# Editing a minibinder against a HEPN AbiU2-like protein

The target was a HEPN AbiU2-like domain-containing protein from Bacteria candidate phyla: MYYETINIIWKANSFEASVSLCILEKYVNRTIIQWNRIQESKELLPGPGPGVDQTLMEYLFSDIHFYFICYDKAQNLLENLAKADGDPKLDNLWQTFKPKFKPFNDARNHLEHIETRITKKYLMDFGNLEDDTFTFGGERFDISVSGLKILTDAYEQVVDIFKARGPNLGRS

The starting design was a 75-residue minibinder: SEEAVKAELDFLSNYIQRALDALQELRAEGDSAENKFLIDALKEVGMALLDRRAQVKEENGMEFDDSEERRRVAQ

Predicted starting complex, target first:
């Protein structure tokens, strides 16, 4: 499930890119960890209706919030990696995936400003989970496996680009 | 070729030194969750670079002792 590809970082075109790739992998793995925690929590919910454990709902919301934080950091690190490494293949990859990441960036931004939205008539609408969508404050947040796959597909293509490279011979 | 091997070894040694310098700076700062995360990442990068350099040297029949560098990374 989790990636362990750190042993290709020596193929990076800059030291900053080596560090960025290492940290990018850590955040992709953290995003997967959070996604798994969300699915496990969903299995513990008895369904909508009276008697829903509010503590369990608070844990689920926390896991969803951190999922979007990690997802957003991973996509930012992908952009940083592409810039630091300078390979046009990485820039093309970033440009291809950037619009696909936009809804996840928007979700993270909404969740970062939750205290403002809570004071505007959404105080009692703490969250509602339906299928692979979390709804809060009138917004829908994609927690589906296909949403996660966008990020993991992007990272696997990063790994493929690095694997295809030969040894880094410095400025030559 | 001999030139390609030397170029890669020089590149790797430069990055290893960059990692060691960065680790020294972070370790001299205060203890924080952010610094611990960055230190852990730089340790992994440093070890991967050292492992690659050792591999290249071994494949080319070169002797080496990187034990002090590994100690400084792992510190």
């Amino acid at each position: 499930m989790y990636y362990e590809t750190i042993n290709i970082i020596w193929k990076a075109n800059s030291f900053e890119a080596s560090v960025s790739l290492c940290i990018l992998e850590k955040y992709v793995n953290r995003t997967i960890i959070q996604w798994n925690r969300i699915q496990e929590s969903k299995e513990l919910l008895p369904g909508p209706g009276p008697g829903v454990d509010q503590t369990l709902m608070e844990y689920l919301f926390s896991d969803i919030h951190f999922y979007f934080i990690c997802y957003d950091k991973a996509q930012n690190l992908l952009e940083n990696l592409a810039k630091a490494d300078g390979d046009p293949k990485l820039d093309n990859l970033w440009q291809t995936f950037k619009p696909k990441f936009k809804p996840f960036n928007d979700a993270r931004n909404h969740l970062e400003h939750i205290e403002t939205r809570i004071t505007k008539k959404y105080l009692m609408d703490f969250g509602n989970l339906e299928d692979d969508t979390f709804t809060f404050g009138g917004e829908r947040f994609d927690i589906s496996v296909s949403g996660l796959k966008i990020l993991t597909d992007a990272y696997e293509q990063v790994v493929d680009i690095f694997k295809a490279r030969g040894p880094n011979l410095g400025r030559s | 070729s001999e030139e390609a091997v030397k170029a890669e070894l020089d590149f790797l040694s430069n990055y290893i030194q960059r990692a060691l310098d960065a680790l020294q700076e972070l370790r001299a700062e205060g203890d924080s969750a952010e610094n611990k995360f960055l230190i852990d990442a730089l340790k992994e990068v440093g070890m991967a670079l050292l492992d690659r350099r050792a591999q290249v040297k071994e494949e080319n029949g070169m002797e080496f002792d990187d034990s002090e560098e590994r100690r400084r990374v792992a510190q």

Two binder helices covered the site. Helix 1 lay against target Ser14 and Phe15 and the loop from Pro167 to Leu169. Helix 2 crossed a largely hydrophobic target surface, including Ile9, Trp10, Val19, Cys22 and Ile23, bordered by the basic Lys26 and Arg30.

All structures and outcomes here were computed, not measured. Each design was built on and compared with the best so far, called the baseline.

## D40E

D40E left predicted binding essentially unchanged. Neither aspartate nor the longer glutamate made a steady target contact from this helix 2 position, and the starting design remained the baseline.

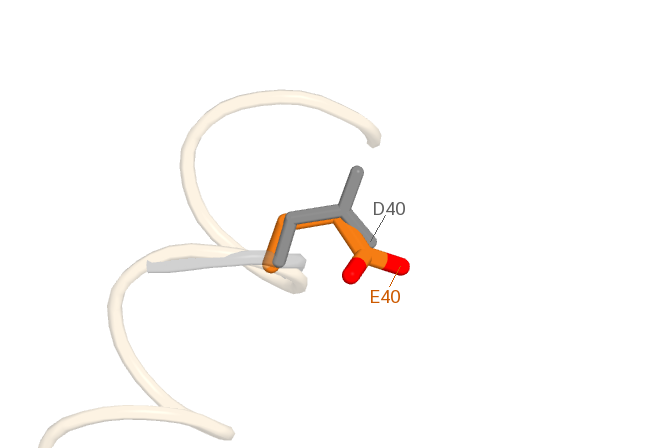
D40E, with the old side chain gray and the new one orange; target residues, blue in other close-ups, are too distant to appear. Each close-up shows one of several predicted models, with close polar atoms joined by dashes; only those that persist from model to model count as bonds in the text.

## A7E + R52K

With A7E + R52K, predicted binding was sharply reduced. On helix 1, Ala7 had rested against target Leu169, whereas glutamate only grazed target Arg171. On helix 2, Lys52 kept arginine's contact with target Trp10. Binder Glu8 and Phe11 lost target Pro167 and Asn168, respectively, suggesting a loosened hold on that loop, though either replacement could have been responsible. Both were discarded.

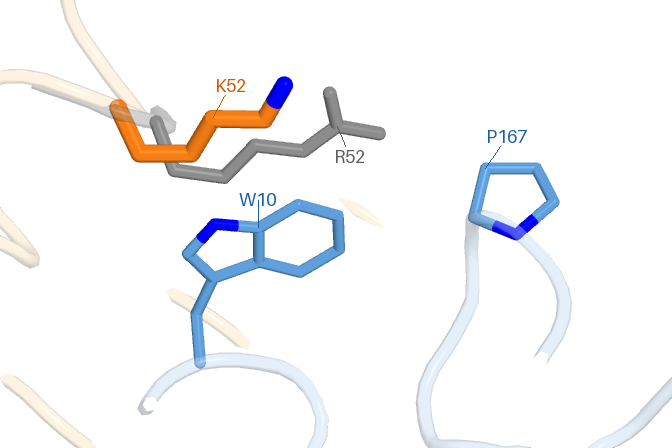
R52K beside target Trp10 and Pro167.

## A7H

The A7H design was predicted to bind about as well as the baseline. Despite its size, histidine only brushed target Leu169, where alanine had sat snugly, so close contact there appeared dispensable. Ala7 stayed.

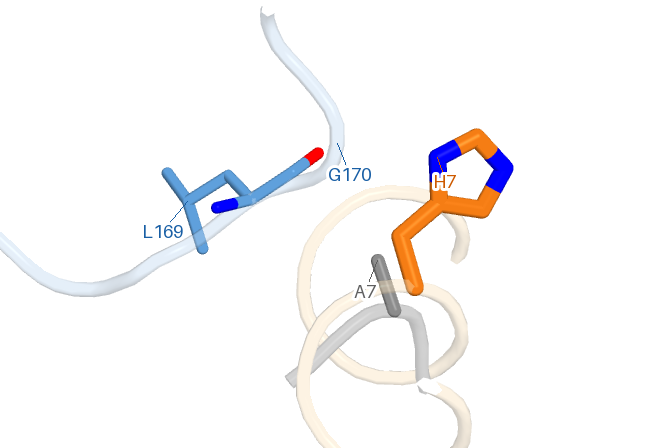
A7H near target Leu169 and Gly170.

## L12G

The L12G design was predicted to bind far worse. Leu12, on helix 1, had only skimmed target Trp10, and the glycine variant could not be placed reliably on the target. Glycine is flexible and favors helices poorly, so the loss may have come from weakening the binder's own fold. Leu12 was retained.

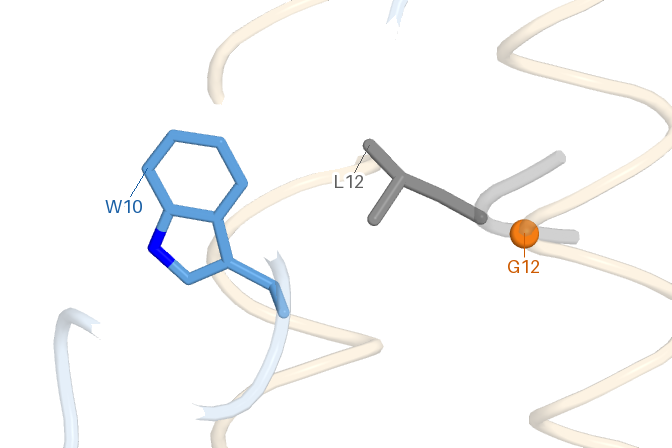
L12G with target Trp10.

## L42I

Predicted binding was about the same after L42I. Isoleucine preserved this helix 2 position's contact with target Phe15 and also reached target Val19. The extra hydrophobic contact brought no evident benefit, and the baseline stood.

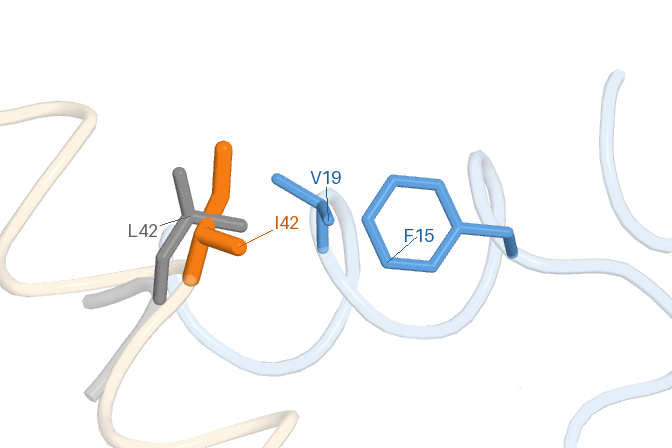
L42I beside target Phe15 and Val19.

## L49H

L49H improved predicted binding. Leucine on helix 2 had leaned on target Trp10, while histidine engaged both Trp10 and Ile9. Its flat, partly polar ring may have fitted beside the indole better than a branched aliphatic chain. This design became the baseline.

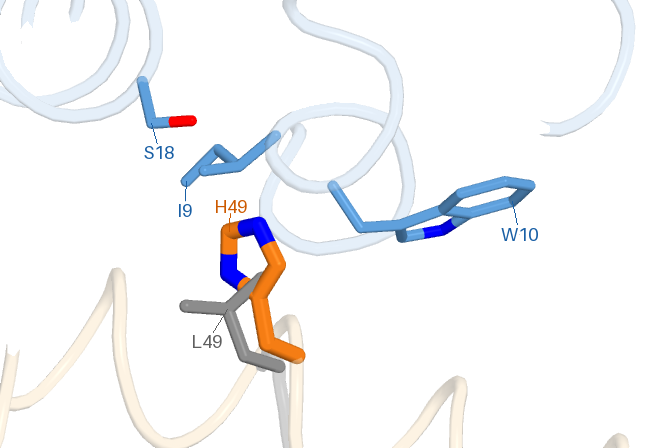
L49H among target Ile9, Trp10 and Ser18.

## R18Q + H49A

The R18Q + H49A design was predicted to bind worse. Gln18 on helix 1 maintained arginine's contact with target Phe15, but Ala49 lost target Ile9 and scarcely reached Trp10. Removing the histidine ring was the likelier cause, and new hydrogen bonds from binder Tyr15 did not compensate. Neither replacement was kept.

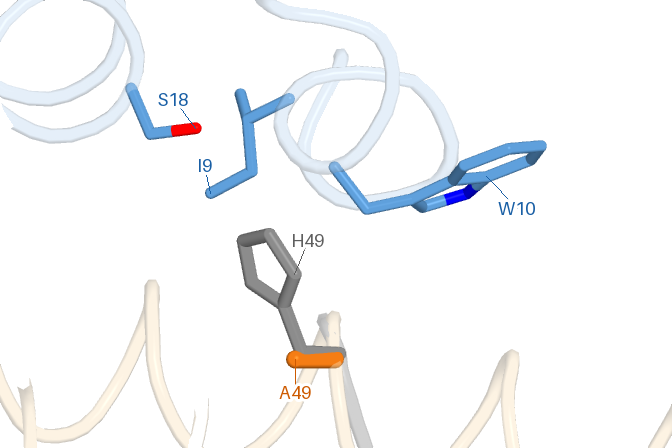
H49A with target Ile9, Trp10 and Ser18.

## R18M + R52A

R18M + R52A greatly reduced predicted binding. Met18 still met target Phe15 and Ala52 still met target Trp10, and although binder Ala4 lost target Leu169, the contacts did not explain so large a drop. As with R52K, losing Arg52 was a suspect, but it was not isolated. The baseline held.

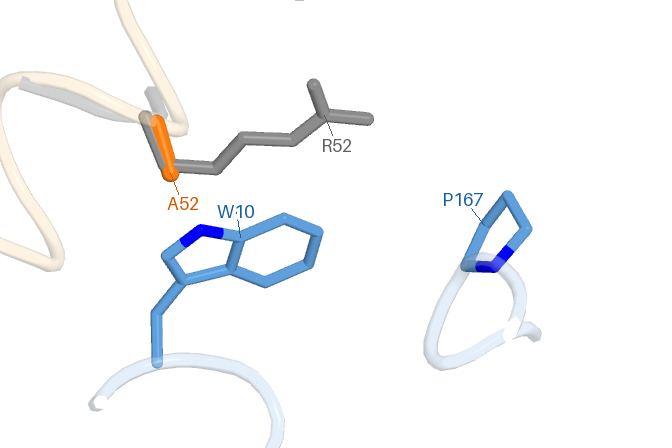
R52A near target Trp10 and Pro167.

## A41W + H49T

The design carrying A41W + H49T was predicted to bind much worse and was set aside. No dependable bound arrangement emerged. Ala41 on helix 2 had nestled against target Ile23, where tryptophan may have been too bulky, and threonine removed the ring that had engaged target Ile9 and Trp10. Either could have contributed.

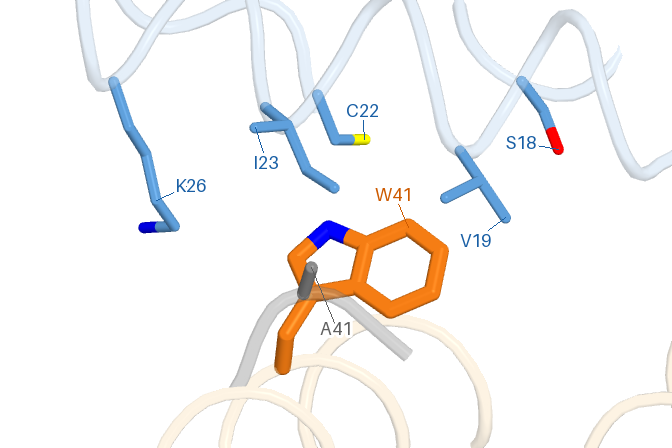
A41W with target Ser18, Val19, Cys22, Ile23 and Lys26.

## A4L + A48L

Predicted binding was reduced by A4L + A48L. On helix 1, Leu4 made only glancing contact with target Leu169, which alanine had met closely. On helix 2, Leu48 kept target Ile9 but lost Ile6. Larger side chains thus gave no closer fit, though their effects could not be separated. Both alanines stayed.

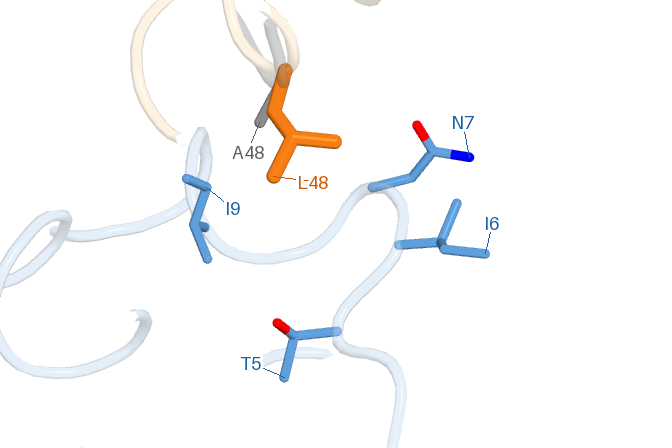
A48L beside target Thr5, Ile6, Asn7 and Ile9.

## A41G

A41G reduced predicted binding. Without alanine's methyl group, the position lost target Ile23 and only brushed Cys22 and Lys26. Glycine probably left a hydrophobic space unfilled and may have loosened the helix, so the baseline was kept.

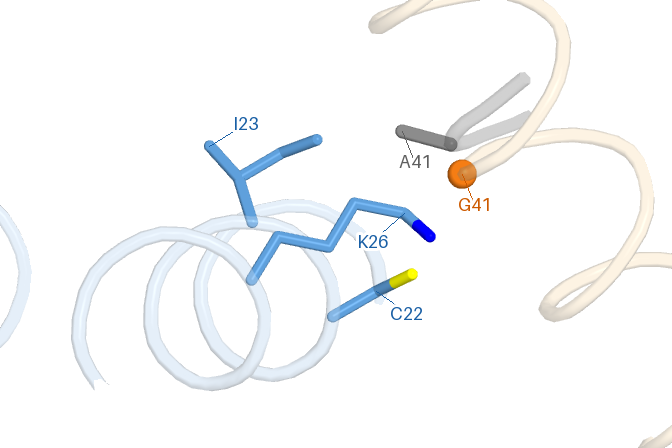
A41G near target Cys22, Ile23 and Lys26.

## A41V + A48S

The A41V + A48S design was predicted to bind better. Where Ala41 had reached only target Ile23, valine also met Val19, Cys22 and Lys26, plausibly filling the space without crowding it. Ser48 retained alanine's contacts with target Ile6 and Ile9 and added hydrogen bonds to the backbone of target Ile6 and Trp10. Either or both could have supplied the gain, and the pair entered the baseline.

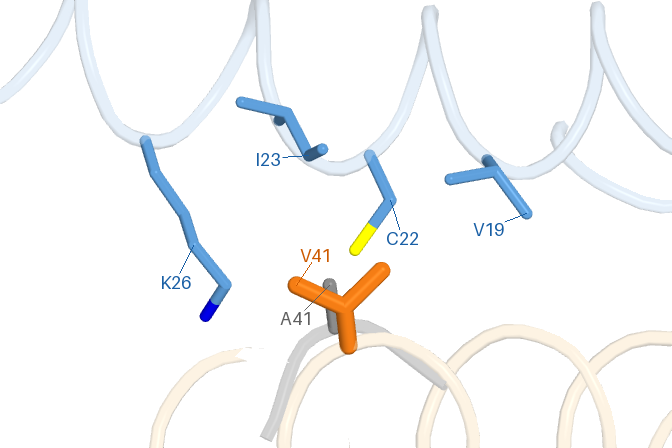
A41V among target Val19, Cys22, Ile23 and Lys26.

## Y15V + R18Q

Predicted binding improved with Y15V + R18Q. On helix 1, Val15 gave up tyrosine's contact with target Ser14 and its hydrogen bond to the backbone of target Phe15, yet both new residues still touched Phe15. Binder Phe11 gained target Asn13 and Ser14, perhaps because smaller side chains let the helix settle differently. Neither replacement was tested alone, and both were carried forward.

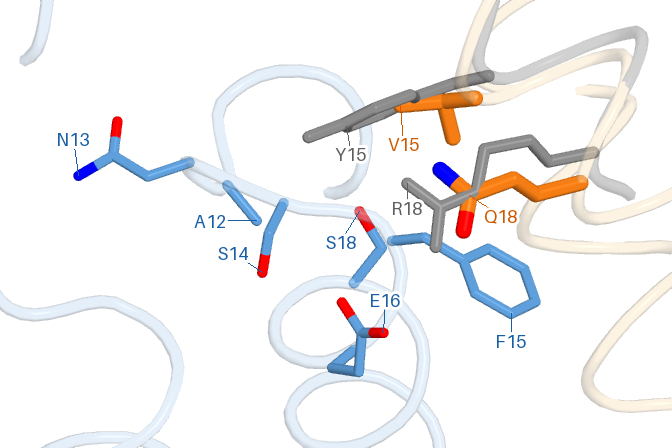
Y15V + R18Q with target residues including Asn13, Ser14, Phe15 and Glu16.

## E44T

E44T left predicted binding about where it was. Threonine on helix 2 kept the contacts with target Ile6 and Cys22, while shedding both a salt bridge to target Lys26 and a like-charge approach to target Glu25. Binder Asp40 paired with Lys26 instead, so the electrostatic changes may have balanced. Glu44 remained.

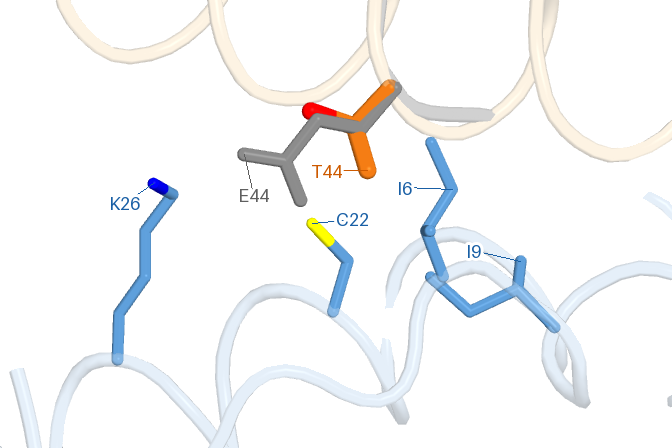
E44T with target Ile6, Ile9, Cys22 and Lys26.

## L42I on the updated baseline

Repeating L42I again left predicted binding effectively unchanged. This time isoleucine simply matched leucine's contact with target Phe15, suggesting that the isomers were interchangeable here. Leu42 was kept.

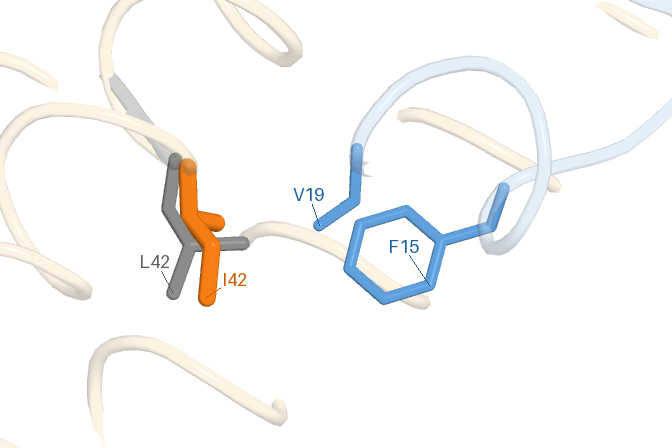
L42I near target Phe15 and Val19.

## A4I + A7F

The A4I + A7F design was predicted to bind much like the baseline. Both residues held target Leu169 as the alanines had, and Phe7 extended to target Asn168 and Gly170. Covering more of this loop seemed to offer little, and neither replacement was adopted.

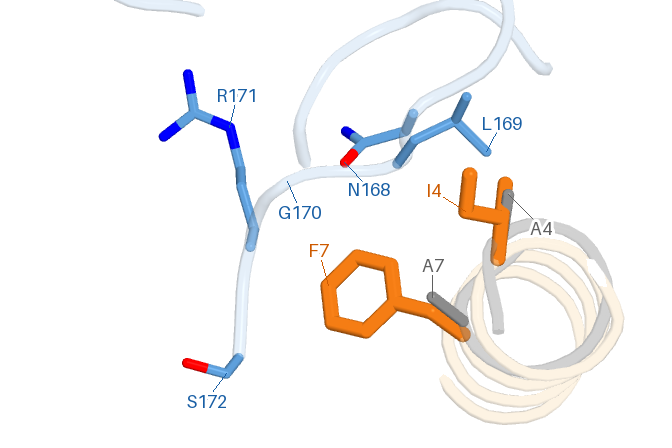
A4I + A7F beside target residues Asn168 through Ser172.

## L42F + S48I

L42F + S48I made no clear difference to predicted binding. Phe42 touched target Val19 as well as Phe15. Ile48 gave up serine's hydrogen bonds but lay against target Ile6, Ile9 and Trp10. Added hydrophobic contact may have offset the lost polar bonds. The baseline stood.

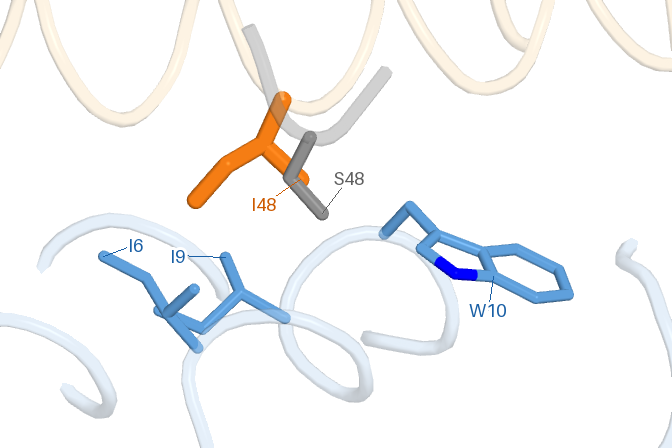
S48I among target Ile6, Ile9 and Trp10.

## A19M + E44I

After A19M + E44I, predicted binding was roughly unchanged. Met19 on helix 1 pressed against target Phe15, which alanine had hardly reached. Ile44 kept target Ile6 and Cys22 while binder Asp40 took over the salt bridge to target Lys26, again suggesting that position 44 needed no charge. Neither replacement was retained.

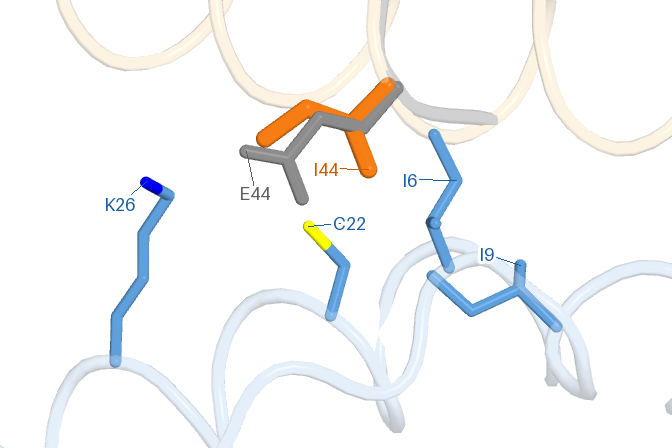
E44I beside target Ile6, Ile9, Cys22 and Lys26.

## The final design: Y15V + R18Q + A41V + A48S + L49H

The best design was predicted to bind far better than the start, with a confidently modelled interface: SEEAVKAELDFLSNVIQQALDALQELRAEGDSAENKFLIDVLKEVGMSHLDRRAQVKEENGMEFDDSEERRRVAQ

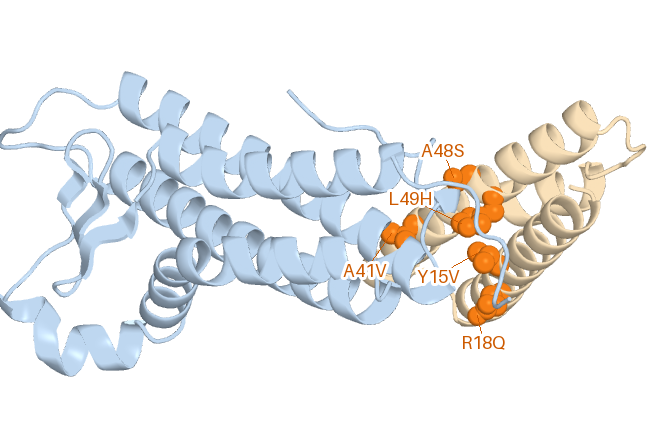
The final complex, with the target pale blue, the binder pale orange and side chains that differ from the start as orange spheres.

## What this target wants from a binder

The predictions favored a close fit between helix 2 and the target's hydrophobic surface. The clearest preference was histidine at binder position 49, against target Ile9 and Trp10. Valine at 41, facing target Val19, Cys22 and Ile23, was favored together with serine at 48, whose hydrogen bonds appeared replaceable. On helix 1, valine at 15 and glutamine at 18 were favored as a pair around target Phe15.

Binder position 42 accepted several hydrophobic side chains, and position 44 accepted acidic, polar or hydrophobic ones. Extra bulk at 4, 7 and 19 brought no predicted gain.

The predictions disfavored glycine at binder positions 12 and 41. Less certainly, because the evidence came from paired replacements, they argued for keeping Arg52 beside target Trp10 and avoiding glutamate at 7, tryptophan at 41, small side chains at 49 and leucines at both 4 and 48.